The target is a lipoprotein SmpA/OmlA domain-containing protein from Gammaproteobacteria.

Target sequence: MKTVIAIICSLFVYQSAYANDASISDRVTALENRISELEDQLRDSIGKNRWKDDVLWQRVKKDMTSRSIKSLLGKPGRIEESIFTTWYYHPTSKLYAFVWFDEDKVLGWKGPE

Starting nanobody, numbered sequentially along the chain: QVQLQESGGGLVQAGGSLRLSCAASGITIKDNNVAWYRQTPGKQRERIAIITFQGNTSYVDSVKGRFTISRDDAKNTMYLQMNSLIPEDTAVYYCNLIVLRGGRFIQFWGRGTQVTVSS

Every structure and outcome here comes from prediction and a computed score, with nothing measured in an assay.

## Trial 1: G102S/F105G

The CDR3 swaps G102S/F105G give a predicted loss against the starting design, which remains the running best. Binder F105 originally rests against target F84 and W100, while binder G102 only grazes target K94. The variant cannot be placed reliably on the target. Removing a ring from between two aromatic partners is a plausible cause, but the serine may also alter the loop, and the two effects are not separated.

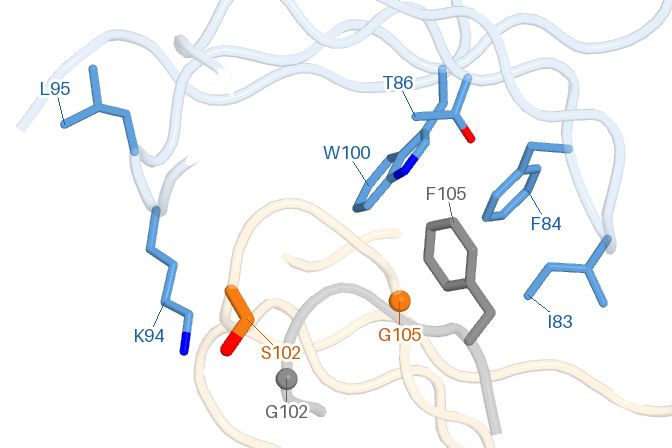
F105G and G102S are shown near target I83, F84, K94 and W100, with old side chains in gray, new ones in orange and target residues in blue. These views use one predicted model apiece and draw its polar contacts as dashes; the text counts only contacts that most of the models share.

## Trial 2: T57Q/I98A

T57Q/I98A is inferior by the score and is dropped. In the running best, T57 in CDR2 hydrogen-bonds through its backbone to target K62, and I98 in CDR3 lies against target F84. The variant's binding geometry is uncertain. Glutamine could in principle keep a backbone bond, whereas alanine gives up most of isoleucine's nonpolar surface, so I98A is a reasonable suspect, though it is not tested alone.

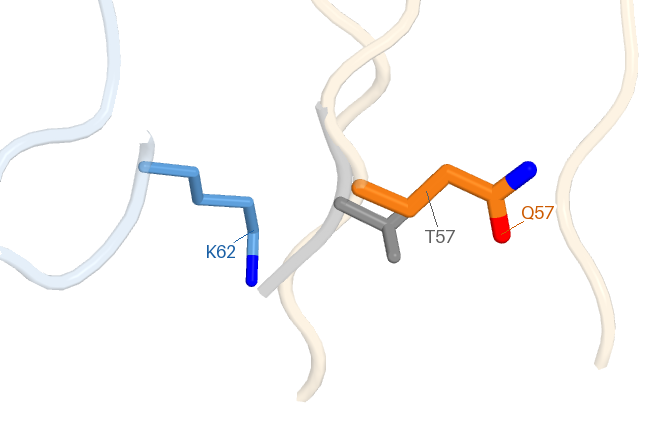
T57Q is shown beside target K62.

## Trial 3: G103L

G103L, in CDR3, is predicted to be harmful, so the glycine stays. Its backbone forms a hydrogen bond with target Y88, and with leucine no dependable arrangement of the complex emerges. Glycine reaches backbone angles that other residues find costly, and the loop may need that freedom or lack room for a side chain here.

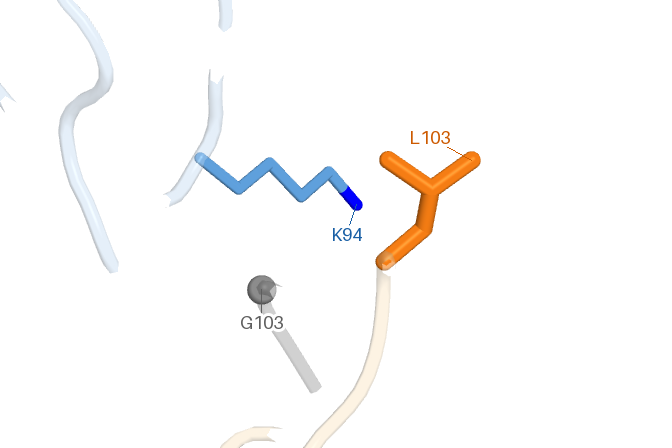
G103L is shown with target K94.

## Trial 4: I50D

I50D brings a large predicted loss, leaving the starting design as the running best. Binder I50, in CDR2, sits against target F84 and L107, while the aspartate variant has no clear docking position. A likely explanation is that a carboxylate would have to shed water beside two hydrophobic side chains that offer no polar bonds in return.

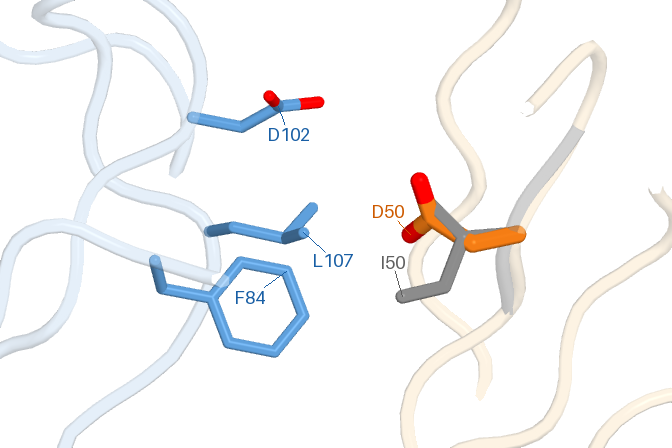
I50D is shown near target F84, D102 and L107, with the variant laid onto the earlier design's pose.

## Trial 5: T57I/F105L

T57I/F105L yields a predicted gain and becomes the running best. Binder I57 keeps the hydrogen bond to target K62, as a backbone interaction can when the side chain changes. Binder L105 retains phenylalanine's partners, target F84 and W100, and adds target I83. Elsewhere, binder I98 loses its contact with target F84, and binder G103 its bond to target Y88.

Those two contacts therefore appear dispensable here, as does an aromatic ring at binder position 105. Leucine may fit the nonpolar patch better, but the credit belongs to the pair of swaps.

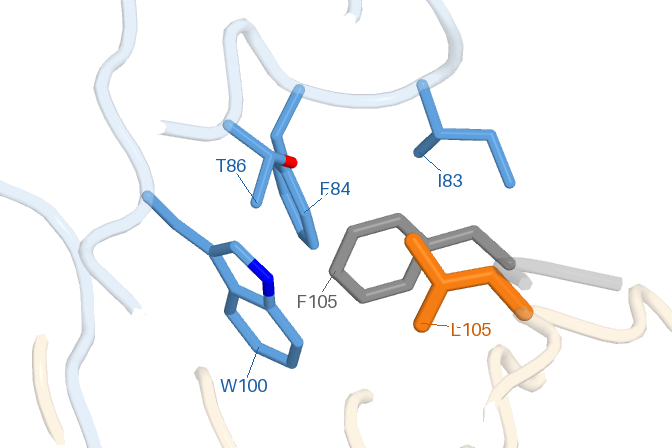
F105L is shown among target I83, F84, T86 and W100.

## Trial 6: Q54G

Q54G is predicted to be harmless but offers no advantage, and it is not carried forward. Binder Q54, in CDR2, leans on target W109 and hydrogen-bonds to its backbone, whereas glycine makes no consistent contact. Meanwhile, binder T52 gains a bond to the backbone of target L107, and binder F53 meets target F98. These neighboring gains may offset the loss of the glutamine.

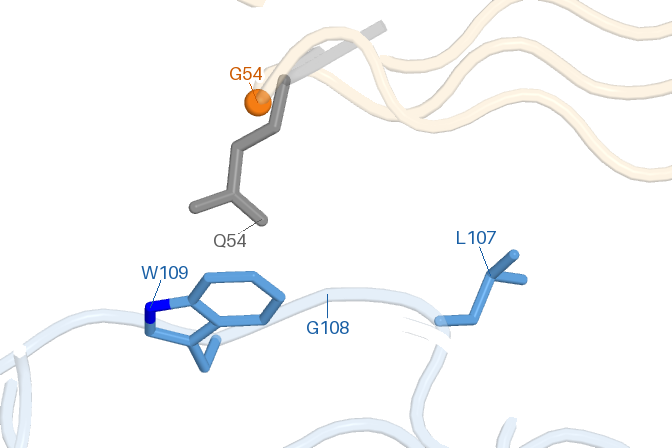
Q54G is shown alongside target L107, G108 and W109.

## Trial 7: I50L

By the score, I50L is inferior to the running best, so isoleucine is kept. Both isomers touch target F84 and L107, and the variant even adds a contact between binder L100 and target L95. The contacts do not explain the loss, though the different branch point of leucine could affect the fit.

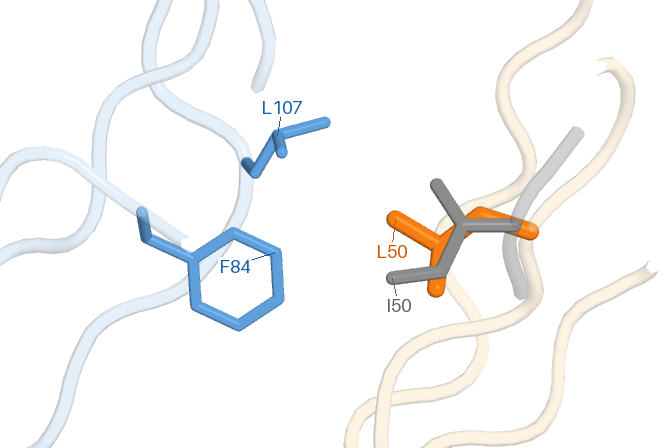
I50L is shown next to target F84 and L107.

## Trial 8: F53L/G102Y

F53L/G102Y is predicted to be very harmful, and neither swap is kept. Beforehand, F53 in CDR2 presses against target W100, and G102 in CDR3 only brushes target L95. Afterward, the binder's placement is too uncertain to read contacts from. Loss of aromatic packing, a bulky tyrosine in a glycine-rich turn, or both could be responsible.

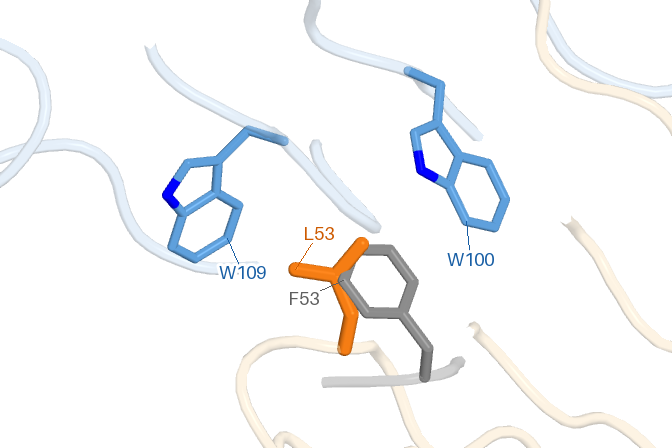
F53L is shown with target W100 and W109.

## Trial 9: S58N

S58N is predicted to be helpful and joins T57I/F105L in the running best. The serine, in CDR2, scarcely reaches target D102 and L107. Asparagine hydrogen-bonds to target K62 and D102 and settles against target L107, while binder L100 picks up target L95. An amide carries both an acceptor and a donor, which probably suits a site with a lysine and an aspartate close together.

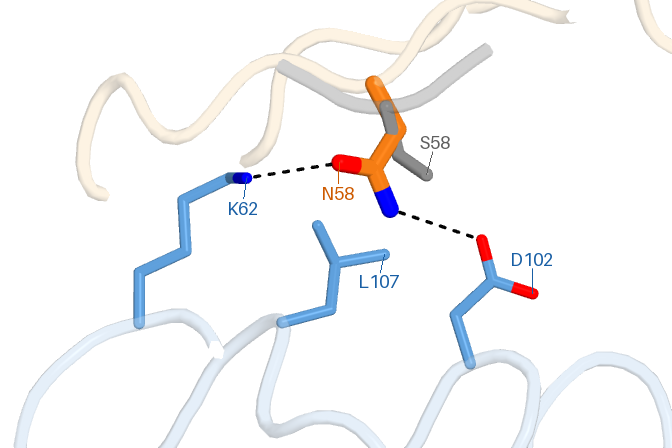
S58N is shown among target K62, D102 and L107.

## Trial 10: Q54M

With Q54M, the design is superior by the score and takes over as the running best. Methionine gives up the hydrogen bond to the backbone of target W109 but lies along both target G108 and W109. Since glycine also loses that bond at no net cost, the inference is that this position benefits more from nonpolar coverage of the target strand than from glutamine's polar tip.

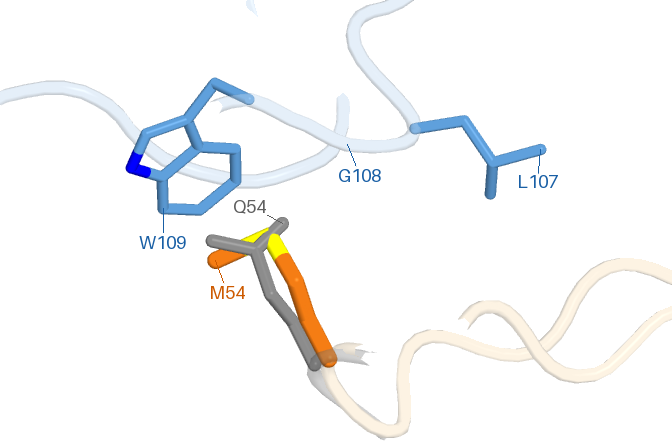
Q54M is shown beside target L107, G108 and W109.

## Trial 11: L100M

L100M leaves the score essentially unchanged, and the running best keeps leucine. This CDR3 leucine contacts target L95 and F98. Methionine holds both and extends to target W100, while binder F53 gains target F98. Either hydrophobic side chain seems adequate, and touching more residues does not by itself produce a predicted gain.

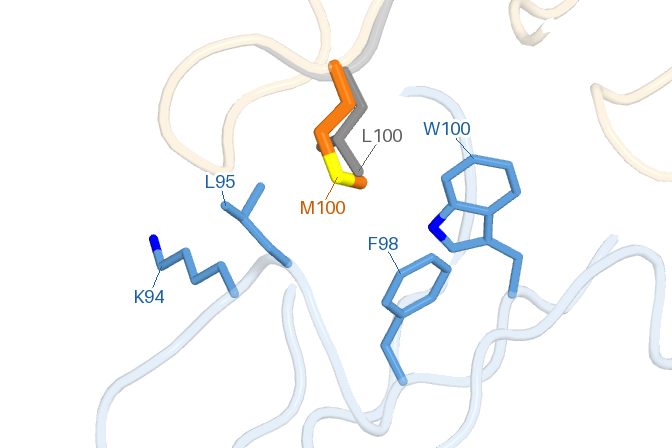
L100M is shown near target K94, L95, F98 and W100.

## Trial 12: I50L

I50L, now made on a design that carries S58N and Q54M, gives a large predicted loss and is discarded. Binder I50 still rests on target F84 and L107 in the running best, but this time the leucine variant finds no convincing position on the target. Losses in two backgrounds suggest that isoleucine's shape matters in addition to its hydrophobicity.

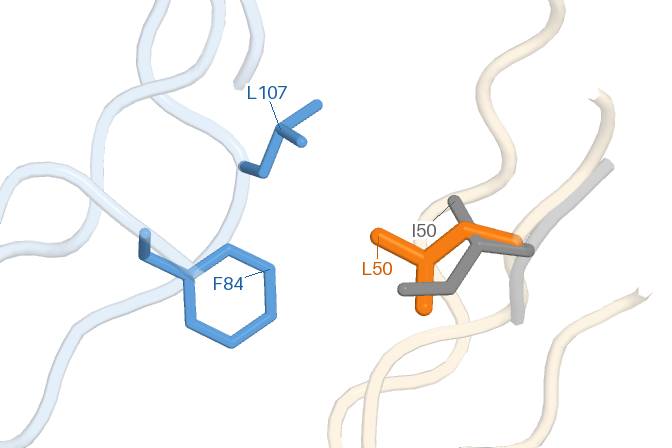
I50L is shown with target F84 and L107.

## Trial 13: N56S

N56S is far inferior by the score, and asparagine stays. Binder N56, in CDR2, touches target K62 and L107 and hydrogen-bonds to the backbone of the latter. The serine complex is not modelled with confidence. Serine is also polar, but it may be too short to reach that backbone while filling the same space.

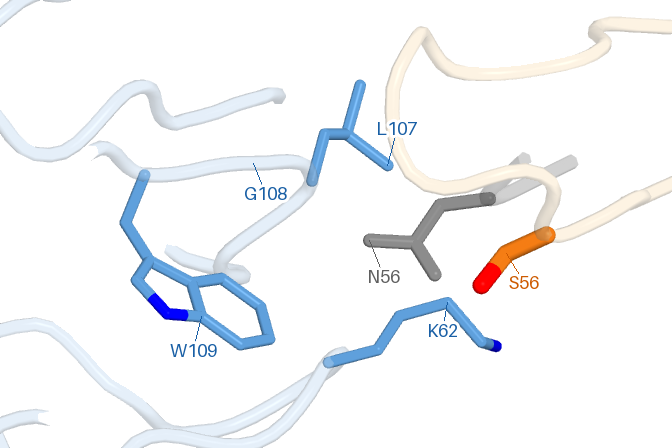
N56S is shown near target K62, L107, G108 and W109.

## Trial 14: N58Q

A large predicted loss follows N58Q, so the running best stands. Binder N58 links target K62 and D102 through hydrogen bonds and lies against target L107, whereas the glutamine variant gives no trustworthy contacts. Glutamine offers the same amide one methylene farther out. With serine also inferior here, the site appears to need asparagine's particular reach.

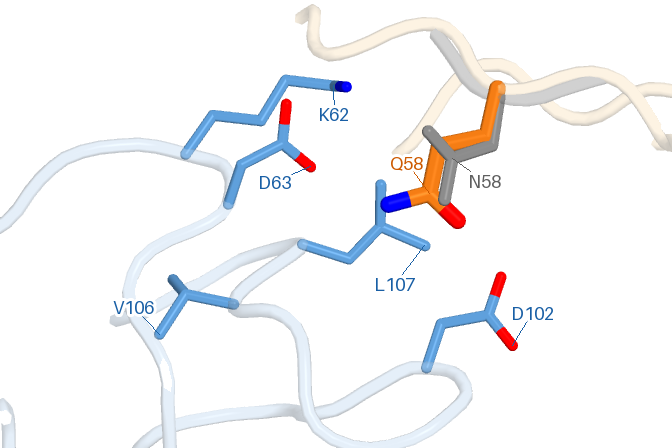
N58Q is shown near target K62, D63, D102 and L107, with the variant overlaid on the earlier design's pose.

## Trial 15: T52W

T52W is predicted to be strongly harmful and is set aside. The small CDR2 threonine sits against target L107, and with tryptophan the binding orientation is unresolved. The indole is probably too large for a position flanked by other contacting residues, and it may keep CDR2 from closing onto the target.

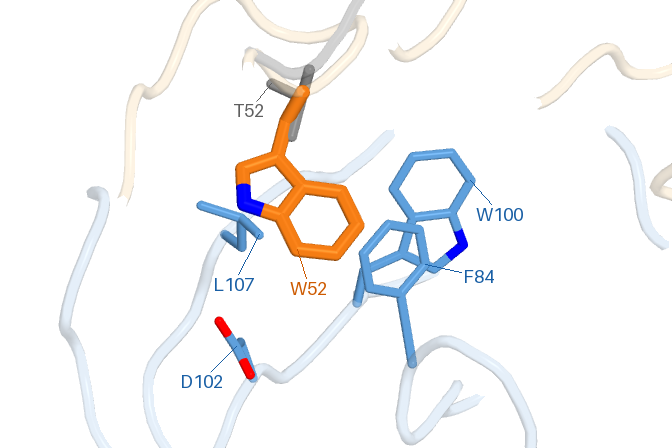
T52W is shown among target F84, W100, D102 and L107, with the variant superimposed on the earlier design's pose.

## Trial 16: N33Y

The CDR1 swap N33Y is much inferior by the score and is not adopted. Binder N33 touches target W100, and tyrosine spreads across target F84, W100 and G108, while binder I98 regains target F84. However, binder F53 loses target W100 and binder M54 loses target G108. The new ring seems to gain its contacts at the expense of more useful CDR2 packing.

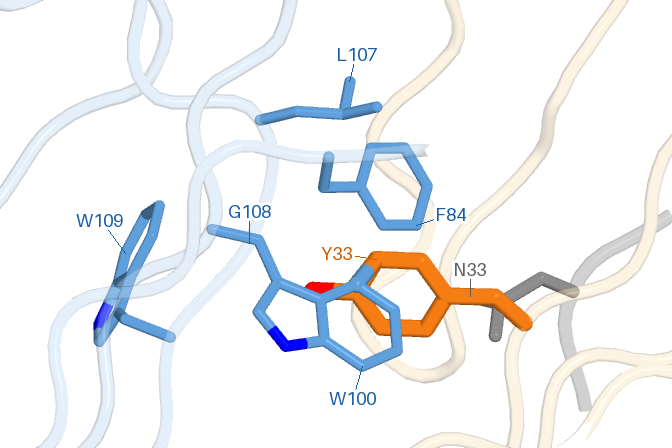
N33Y is shown with target F84, W100, L107, G108 and W109.

## Trial 17: Q107E

Q107E, in CDR3, produces a large predicted loss, and glutamine is retained. Both side chains contact target I83, and the variant adds a hydrogen bond from binder T52 to the backbone of target L107. Nothing in these contacts accounts for the drop. One possibility is the cost of placing a negative charge beside a hydrophobic loop residue.

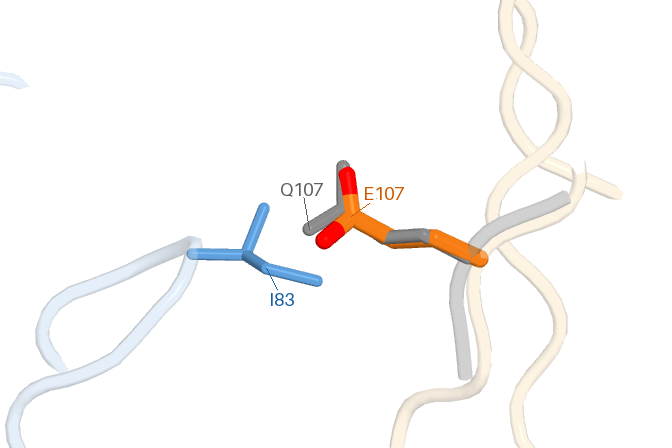
Q107E is shown next to target I83.

## Trial 18: T52V

T52V delivers a predicted gain and is carried into the running best. Threonine contacts only target L107, while valine reaches target F84, W100 and L107, although binder I50 no longer touches target L107. Valine is about the size of threonine, with a methyl in place of the hydroxyl. Together with the tryptophan result, this suggests a tight hydrophobic space that favors a small nonpolar residue.

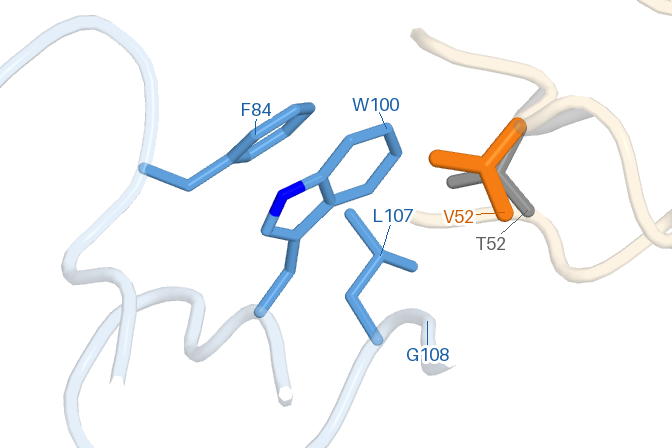
T52V is shown among target F84, W100, L107 and G108.

## The overall best design

The best design carries T52V/Q54M/T57I/S58N/F105L. It is far superior to the start by the score, and its interface is predicted with confidence.

Final sequence: QVQLQESGGGLVQAGGSLRLSCAASGITIKDNNVAWYRQTPGKQRERIAIIVFMGNINYVDSVKGRFTISRDDAKNTMYLQMNSLIPEDTAVYYCNLIVLRGGRLIQFWGRGTQVTVSS

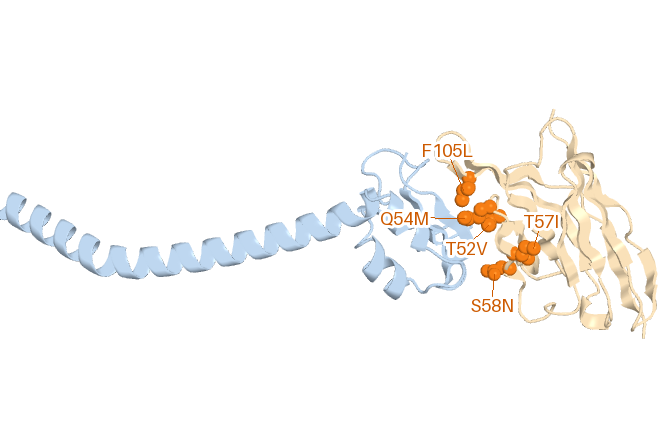
The whole final complex is shown with the target in pale blue, the binder in pale orange and the side chains that differ from the start as orange spheres.

## What this target wants from a binder

The predictions favor closely fitted nonpolar side chains over target I83, F84, W100 and L107, with CDR2 carrying much of the interface. On the binder, that means isoleucine at 50, a small valine at 52, and methionine at 54 to extend the coverage to target G108 and W109. Binder N33 and F53 both meet target W100. In CDR3, leucine at 105 spans target I83, F84 and W100, though its benefit is seen only together with T57I. Either leucine or methionine at binder position 100 serves against target L95 and F98.

At the polar part of the site, the predictions favor asparagine at binder position 56 for the backbone of target L107, and at binder position 58 for target K62 and D102. The best design also keeps a backbone hydrogen bond from binder I57 to target K62, and a salt bridge from framework R47 to target D102 that no swap tests.

The predictions argue against acidic residues at binder positions 50 and 107, large rings at 33 and 52, and leucine in place of binder G103. G102S/F105G, T57Q/I98A and F53L/G102Y are disfavored as pairs, with the blame unassigned. Even the conservative swaps I50L, N56S and N58Q bring predicted losses, so at those positions the favored side chain has a specific length and branching as well as suitable chemistry.